The binder covers a mixed surface on the head-tail adaptor protein: a helix near the N terminus, carrying basic side chains and leucines, and the neighbouring strands, where hydrophobic and polar residues intermingle. The binder itself is a 73-residue miniprotein that meets this surface with two helices. Nothing here is measured in the laboratory; the structures and the effects on binding are all computed predictions.

Target sequence: MGREADSASRLLAKNGELVTIQFPGSPSYDPVTGAAAAVQAATSVAANGYPAAYTSANIDGTVIRQNDIRLLLELISPRPIRGCLAVVDGVTYQVLDVQAIRKEAADVMFICQIRAS

Starting binder: SSEEEELEEEIEILKEDIEVIEDQIEELQSRIKELEKQGGPKNRELIEQYQAIINFFKEWKKEYEKELKKLEQ

Structure prediction before any mutation:
Amino acid sequence: MGREADSASRLLAKNGELVTIQFPGSPSYDPVTGAAAAVQAATSVAANGYPAAYTSANIDGTVIRQNDIRLLLELISPRPIRGCLAVVDGVTYQVLDVQAIRKEAADVMFICQIRAS
Amino acid sequence: SSEEEELEEEIEILKEDIEVIEDQIEELQSRIKELEKQGGPKNRELIEQYQAIINFFKEWKKEYEKELKKLEQ
Repeated sequence: MGREADSASRLLAKNGELVTIQFPGSPSYDPVTGAAAAVQAATSVAANGYPAAYTSANIDGTVIRQNDIRLLLELISPRPIRGCLAVVDGVTYQVLDVQAIRKEAADVMFICQIRAS
Repeated sequence: SSEEEELEEEIEILKEDIEVIEDQIEELQSRIKELEKQGGPKNRELIEQYQAIINFFKEWKKEYEKELKKLEQ
């Protein structure tokens, strides 16, 4: 992790709050029978984040809704993707989109659009 | 003294963080300029999102600059 990502984490630790990103488990399948052979357990990662409301100018009712949250998030591994859950202040949200802020081809932090289920 | 060493370290971390915030604002401003050249309604939405993030970074920079002034006094 570069100095920019380290500074972003300090920024979020000071100005944000601790959130949890939940990665859903996935099955593995026997290639011969097609039956489920094992389930990879769901995992959780605690991370510093800053939740913020979208402005009214961004809200179109289809892609971005009034109660959607923009979550600025420090780098974590694995990278959050659509389908993850984010727990913020005890409320579980679905991650709908993830973008990265980058510097010189290195990630610095993530921007997540999240929505209460 | 160890208090002076801790203060000097805190000051240097703050300076580094301010520098990184400035760099990120510049990067996002550059992305906005490129999107403005391309145009279109999808790019206008992205420009507005980046501008909101720039505003958050500017507010956080202000708070860090206040704290830096306190520590350097």

The starting design is our initial lead, and every mutation is in the binder. The first step combines Q49N and W60F in helix 2, where Q49 rests against target Y54 and W60 lies across target L11, L12, N15, Y50 and L72. The pair ranks higher and becomes the current lead. N49 hydrogen-bonds to target R70 and Q99, while the smaller F60 keeps only L11, N15 and Y50. The shorter amide seems well placed, though this step alone cannot apportion credit.

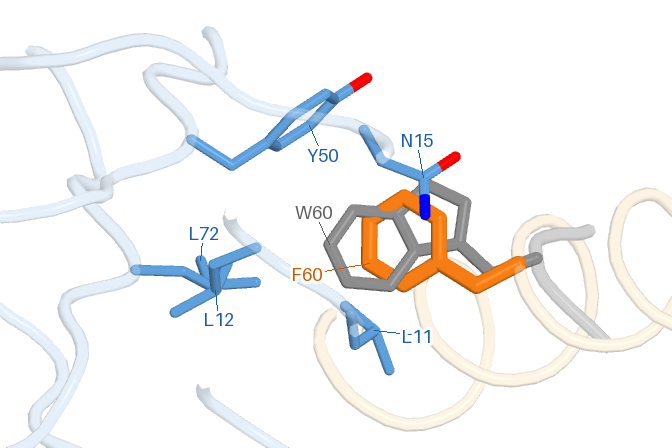
W60F beside target L11, L12, N15, Y50 and L72, with the old side chain gray, the new one orange and target residues blue. Only one of the repeated predictions is pictured each time, with dashes for its possible hydrogen bonds; only those that persist from model to model count as bonds in the text.

F60W puts tryptophan back where phenylalanine touches target L11, N15 and Y50. The ranking is essentially unchanged, so F60 stays. The indole regains target L12 to no evident advantage. Either ring appears to serve, which points to N49 as the source of the earlier gain.

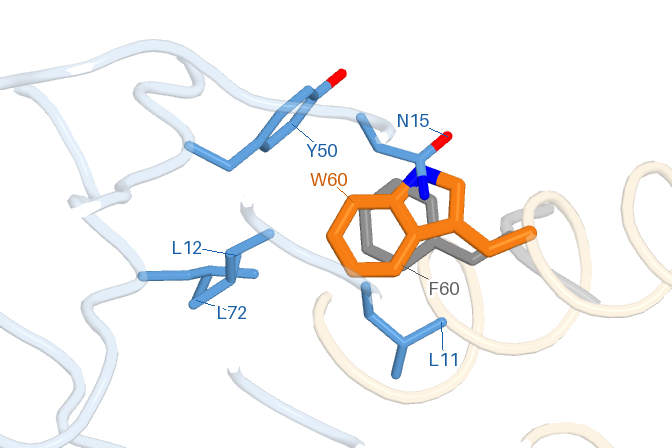
F60W among target L11, L12, N15, Y50 and L72.

Next come L14Y, at a helix 1 residue that grazes target K14, and N49Y, which replaces the amide bonded to target R70 and Q99. The variant is far inferior by the score and cannot be placed reliably on the target. A bulky ring may not fit the polar niche at 49, but L14Y could also contribute.

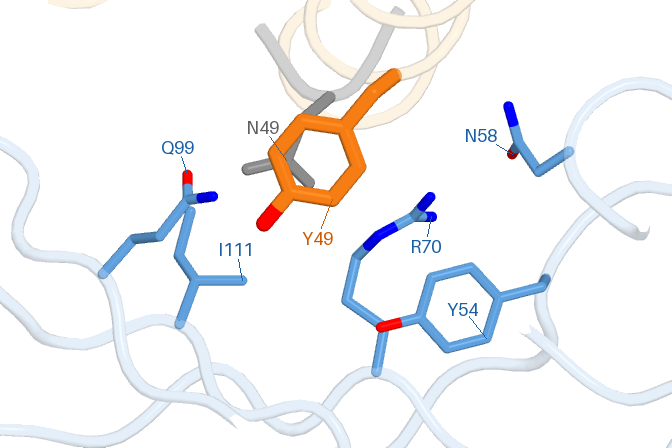
N49Y with target Y54, N58, R70, Q99 and I111.

E16D and D17N alter adjacent acids in helix 1. E16 forms a salt bridge with target R3, while D17 forms one with target R10 and hydrogen-bonds to S7. Together they are predicted to diminish binding sharply, and no dependable pose emerges. Shortening one acid and neutralizing the other plausibly weakens both links to the arginines.

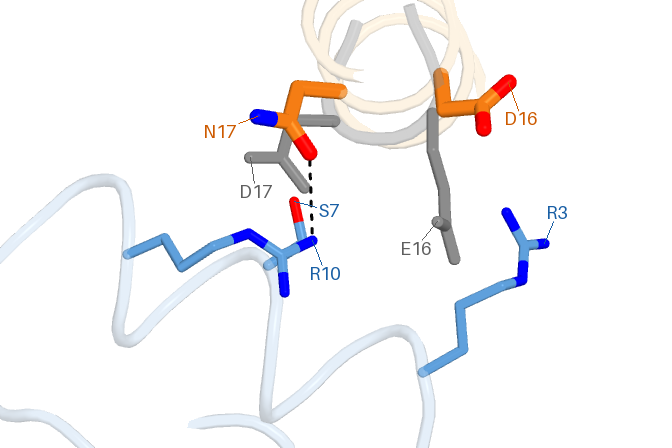
E16D and D17N near target R3, S7 and R10.

E16Q and E67V remove the charges that pair with target R3 and K14, respectively. This design ranks far lower, with its position on the target uncertain. Losing a salt bridge from each binder helix is a reasonable explanation, although the two costs cannot be separated.

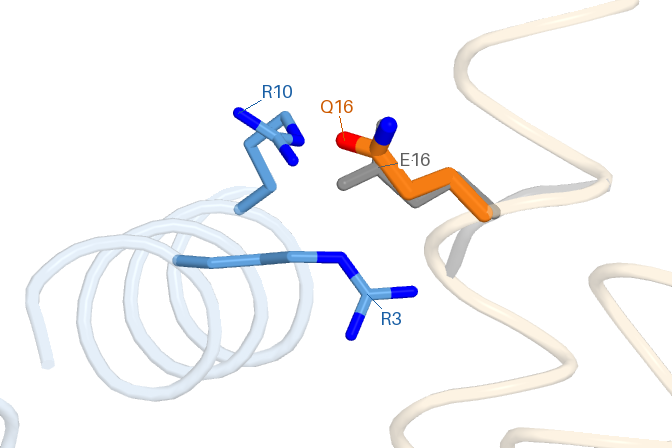
E16Q beside target R3 and R10.

E48D shortens a helix 2 glutamate that hydrogen-bonds to target N58. By the score it is about level with the current lead, which stands. D48 only brushes target N58 and R70, so that hydrogen bond looks dispensable.

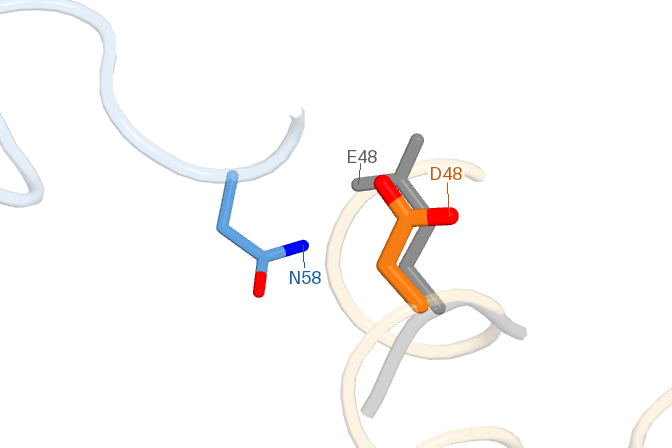
E48D next to target N58.

D17E lengthens the acid held by target S7 and R10, and comes with F60W at the ring touching target L11, N15 and Y50. The combination is greatly inferior by the score, and the model offers no trustworthy complex. Because F60W alone is neutral, suspicion falls on D17E. The charge survives, so the site seems to need aspartate's shorter reach.

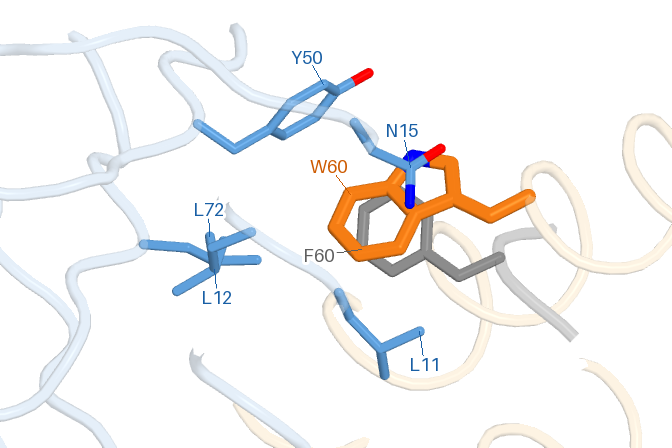
F60W against target L11, L12, N15, Y50 and L72.

The following step pairs D17F, again at the partner of target S7 and R10, with F56I, at a helix 2 ring lying against target Y50, A52 and L72. Predicted binding is greatly diminished, and the binder finds no convincing placement. Phenylalanine cannot supply the polar bonds at 17, and isoleucine offers less surface at 56; either could be responsible.

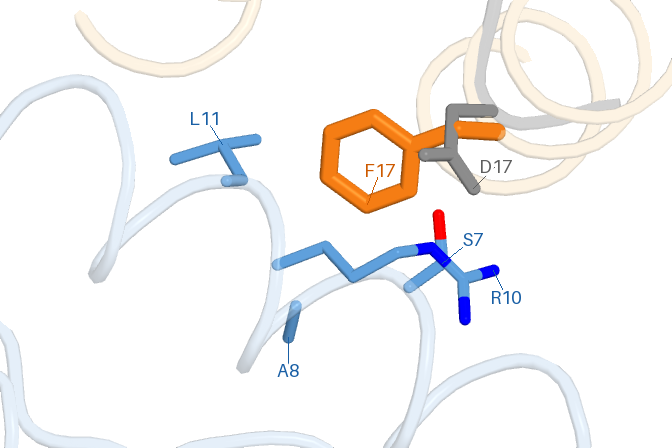
D17F, laid onto the earlier design's pose, with target S7, A8, R10 and L11.

V20A trims a helix 1 valine nestled against target R3, E4 and S7, while N49K replaces the hydrogen-bonding partner of target R70 and Q99. The result ranks far below the current lead and has no well-defined binding mode. Alanine may leave a gap, and lysine would bring a positive charge close to R70.

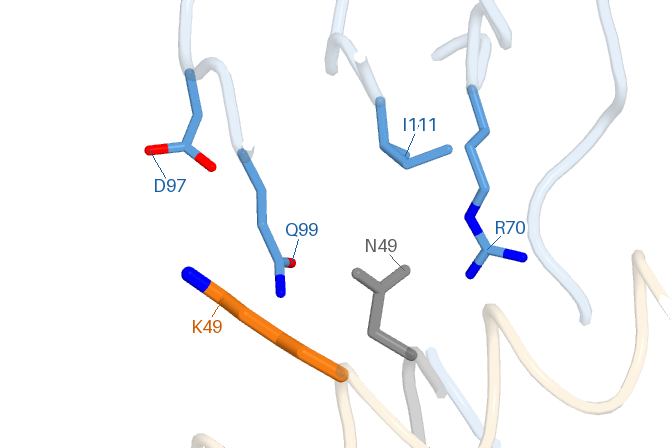
N49K near target R70, D97, Q99 and I111.

I21E and F60E put acids in place of two hydrophobic residues that share target L11, with F60 also reaching target N15 and Y50. They are predicted to diminish binding severely, leaving the docking unresolved. Covering a leucine with carboxylates probably costs too much in lost hydration.

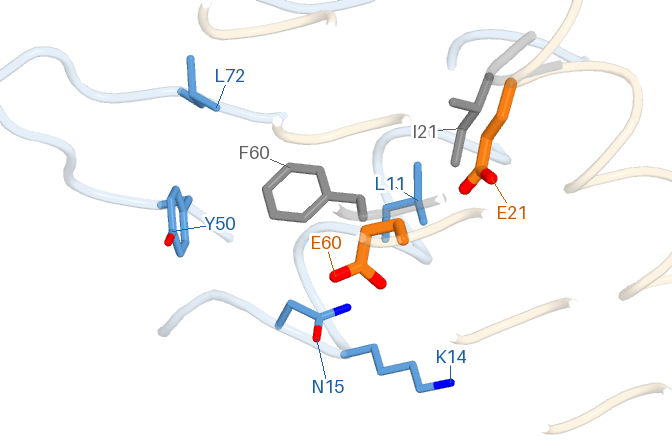
I21E and F60E around target L11, K14, N15, Y50 and L72.

D17N returns, neutralizing the acid at target S7 and R10, now with F56Y on the ring that meets target Y50, A52 and L72. This variant ranks much lower, again without a reliable pose. The added hydroxyl may be unwelcome, but every design that replaces D17 has fared this way, suggesting that the aspartate matters, even though it is never changed alone.

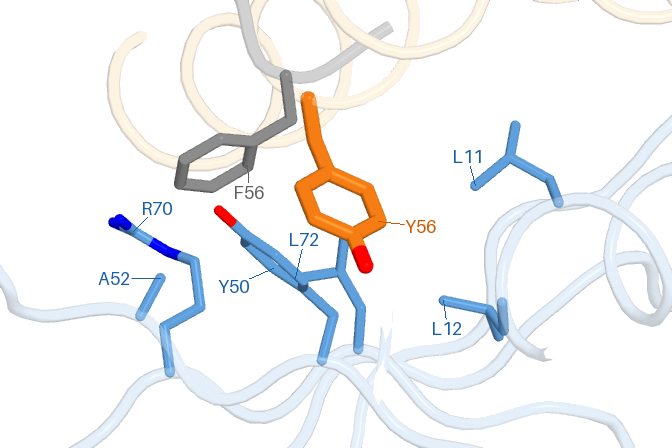
F56Y, laid onto the earlier design's pose, with target L11, L12, Y50, A52, R70 and L72.

R31E reverses the charge of a helix 1 residue that hydrogen-bonds to the backbone of target R102. Predicted binding hardly moves, and R31 is retained. E31 makes no persistent contact, so the backbone bond apparently adds little.

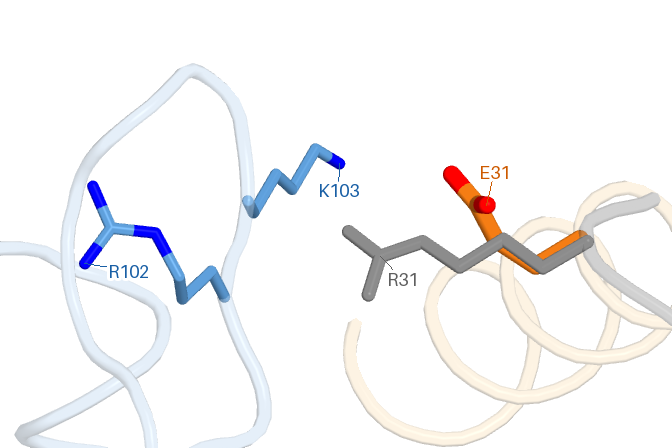
R31E beside target R102 and K103.

F60L exchanges the ring on target L11, N15 and Y50 for an aliphatic side chain. It is inferior by the score. Of those three partners leucine keeps only N15, and binder N49 loses its bond to target Q99. Since phenylalanine and tryptophan perform alike, hydrophobicity alone seems insufficient here: the site probably needs the breadth of a ring.

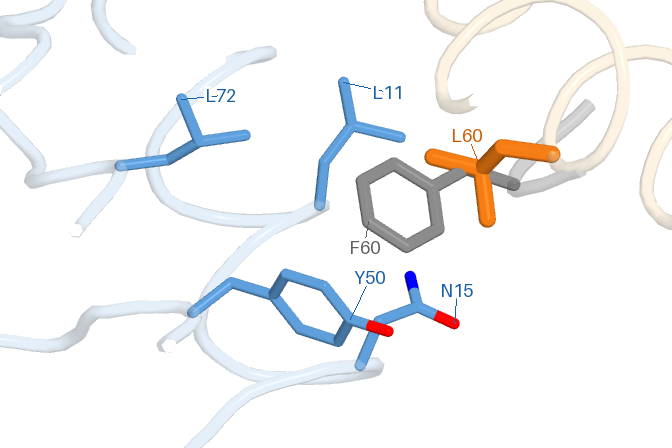
F60L with target L11, N15, Y50 and L72.

I13A and E16D shorten two helix 1 residues, the first leaning on target R10 and the second paired with target R3. The design ranks much lower, and its pose is too uncertain to read. Both arginines may lose support. All three variants that alter E16 have now dropped steeply, though each carries a second mutation.

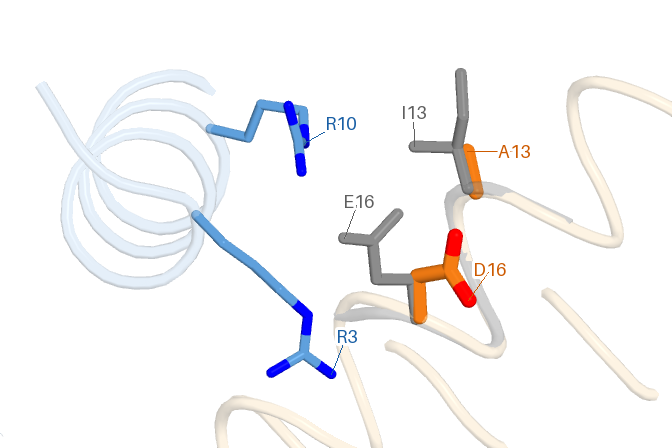
I13A and E16D, laid onto the earlier design's pose, near target R3 and R10.

D23E extends a helix 1 acid that only skims target K103, and E59K reverses a helix 2 charge with no lasting target contact. The pair is predicted to boost binding greatly and becomes the current lead. E23 forms a salt bridge with target R3, as binder E19 loses its own, and K59 lightly touches target Y50. Binder Q24 and L46 also gain contacts with target E4 and Q99, respectively. Glutamate's extra reach is an attractive explanation, but neither mutation is tested alone.

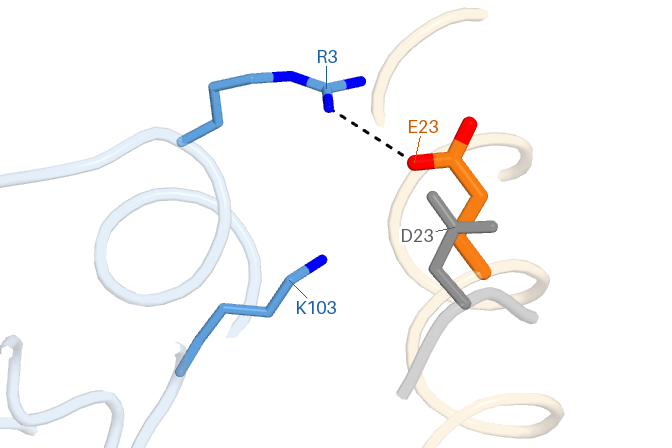
D23E with target R3 and K103.

I21M changes the helix 1 isoleucine resting on target L11. It is superior by the score and is carried forward as the current lead. M21 touches the same leucine, while binder E19 recovers its bridge to target R3 and binder Y64 hydrogen-bonds to target N15. A flexible, unbranched side chain may let the helices settle better, though the contact at 21 does not itself explain the gain.

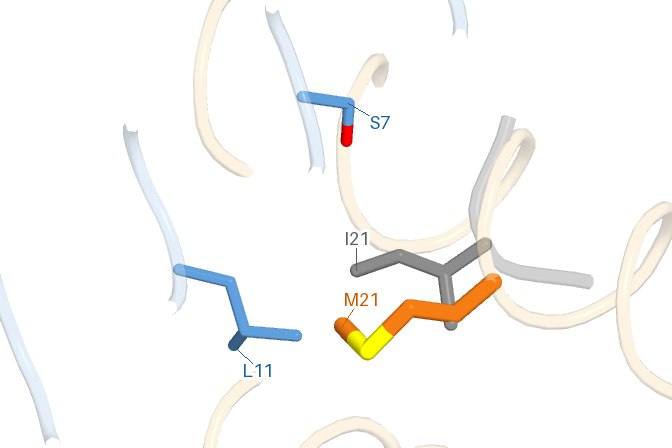
I21M beside target S7 and L11.

E27D shortens a helix 1 acid with no stable partner, and Y64N replaces a helix 2 tyrosine that lies against target L11 and K14 and hydrogen-bonds to N15. The variant ranks about the same, so the current lead holds. D27 just reaches target K103, and N64 hydrogen-bonds to target K14. That new bond may make up for the missing ring.

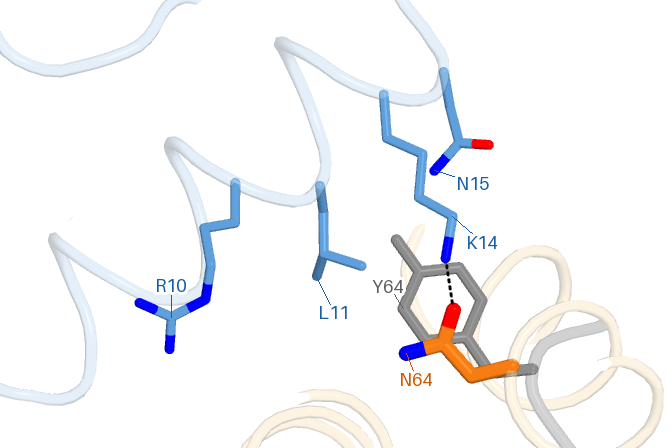
Y64N among target R10, L11, K14 and N15.

E19R reverses the charge paired with target R3, while Y64V replaces the tyrosine contacting target L11, K14 and N15. This combination ranks lower and is not kept. R19 sits near the like-charged R3, and V64 makes only a glancing contact with L11. Repulsion could account for the drop, as could valine's inability to hydrogen-bond through its side chain as tyrosine and asparagine do.

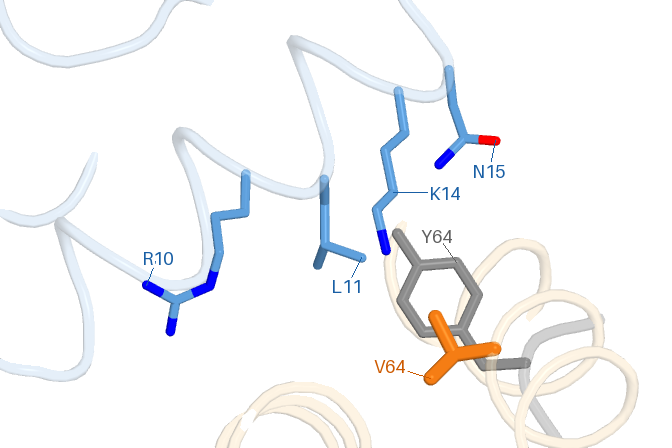
Y64V near target R10, L11, K14 and N15.

The best design overall carries I21M, D23E, Q49N, E59K and W60F. It ranks far higher than the start, and its interface is predicted with confidence.

Final binder: SSEEEELEEEIEILKEDIEVMEEQIEELQSRIKELEKQGGPKNRELIENYQAIINFFKKFKKEYEKELKKLEQ

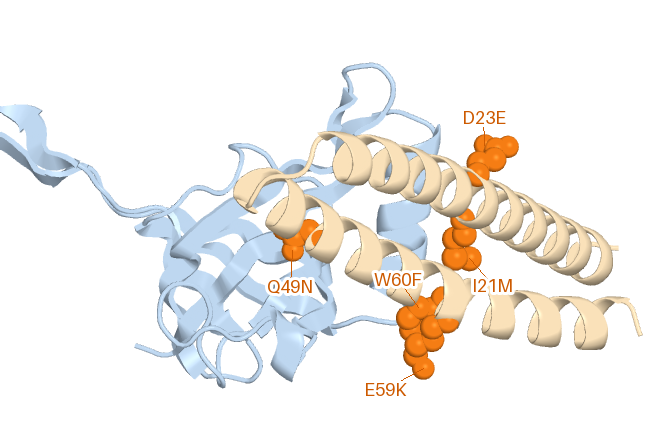
The final complex, with the target pale blue, the binder pale orange and the side chains that differ from the start as orange spheres.

Against this target, the predictions favor acids of the right length facing the basic helix: aspartate at binder position 17 for target S7 and R10, and glutamates at 16, 19 and 23 around target R3, with binder E67 meeting target K14. They also favor hydrophobic cover over target L11 and the adjoining strands, supplied by methionine at binder position 21, an aromatic ring at 60, and the retained V20, I53, F56 and F57. Asparagine at 49 suits target R70 and Q99, and position 64 appears to accept either tyrosine or asparagine as a hydrogen-bonding partner. Binder positions 31 and 48 tolerate the changes tried.

The predictions argue against replacing binder D17, shortening or neutralizing E16, losing the ring at 60, putting acids over target L11, and placing bulky or positive side chains at 49 or a positive one at 19. Apart from the ring at 60, these cautions rest on paired mutations, so the blame assigned to each position remains an inference.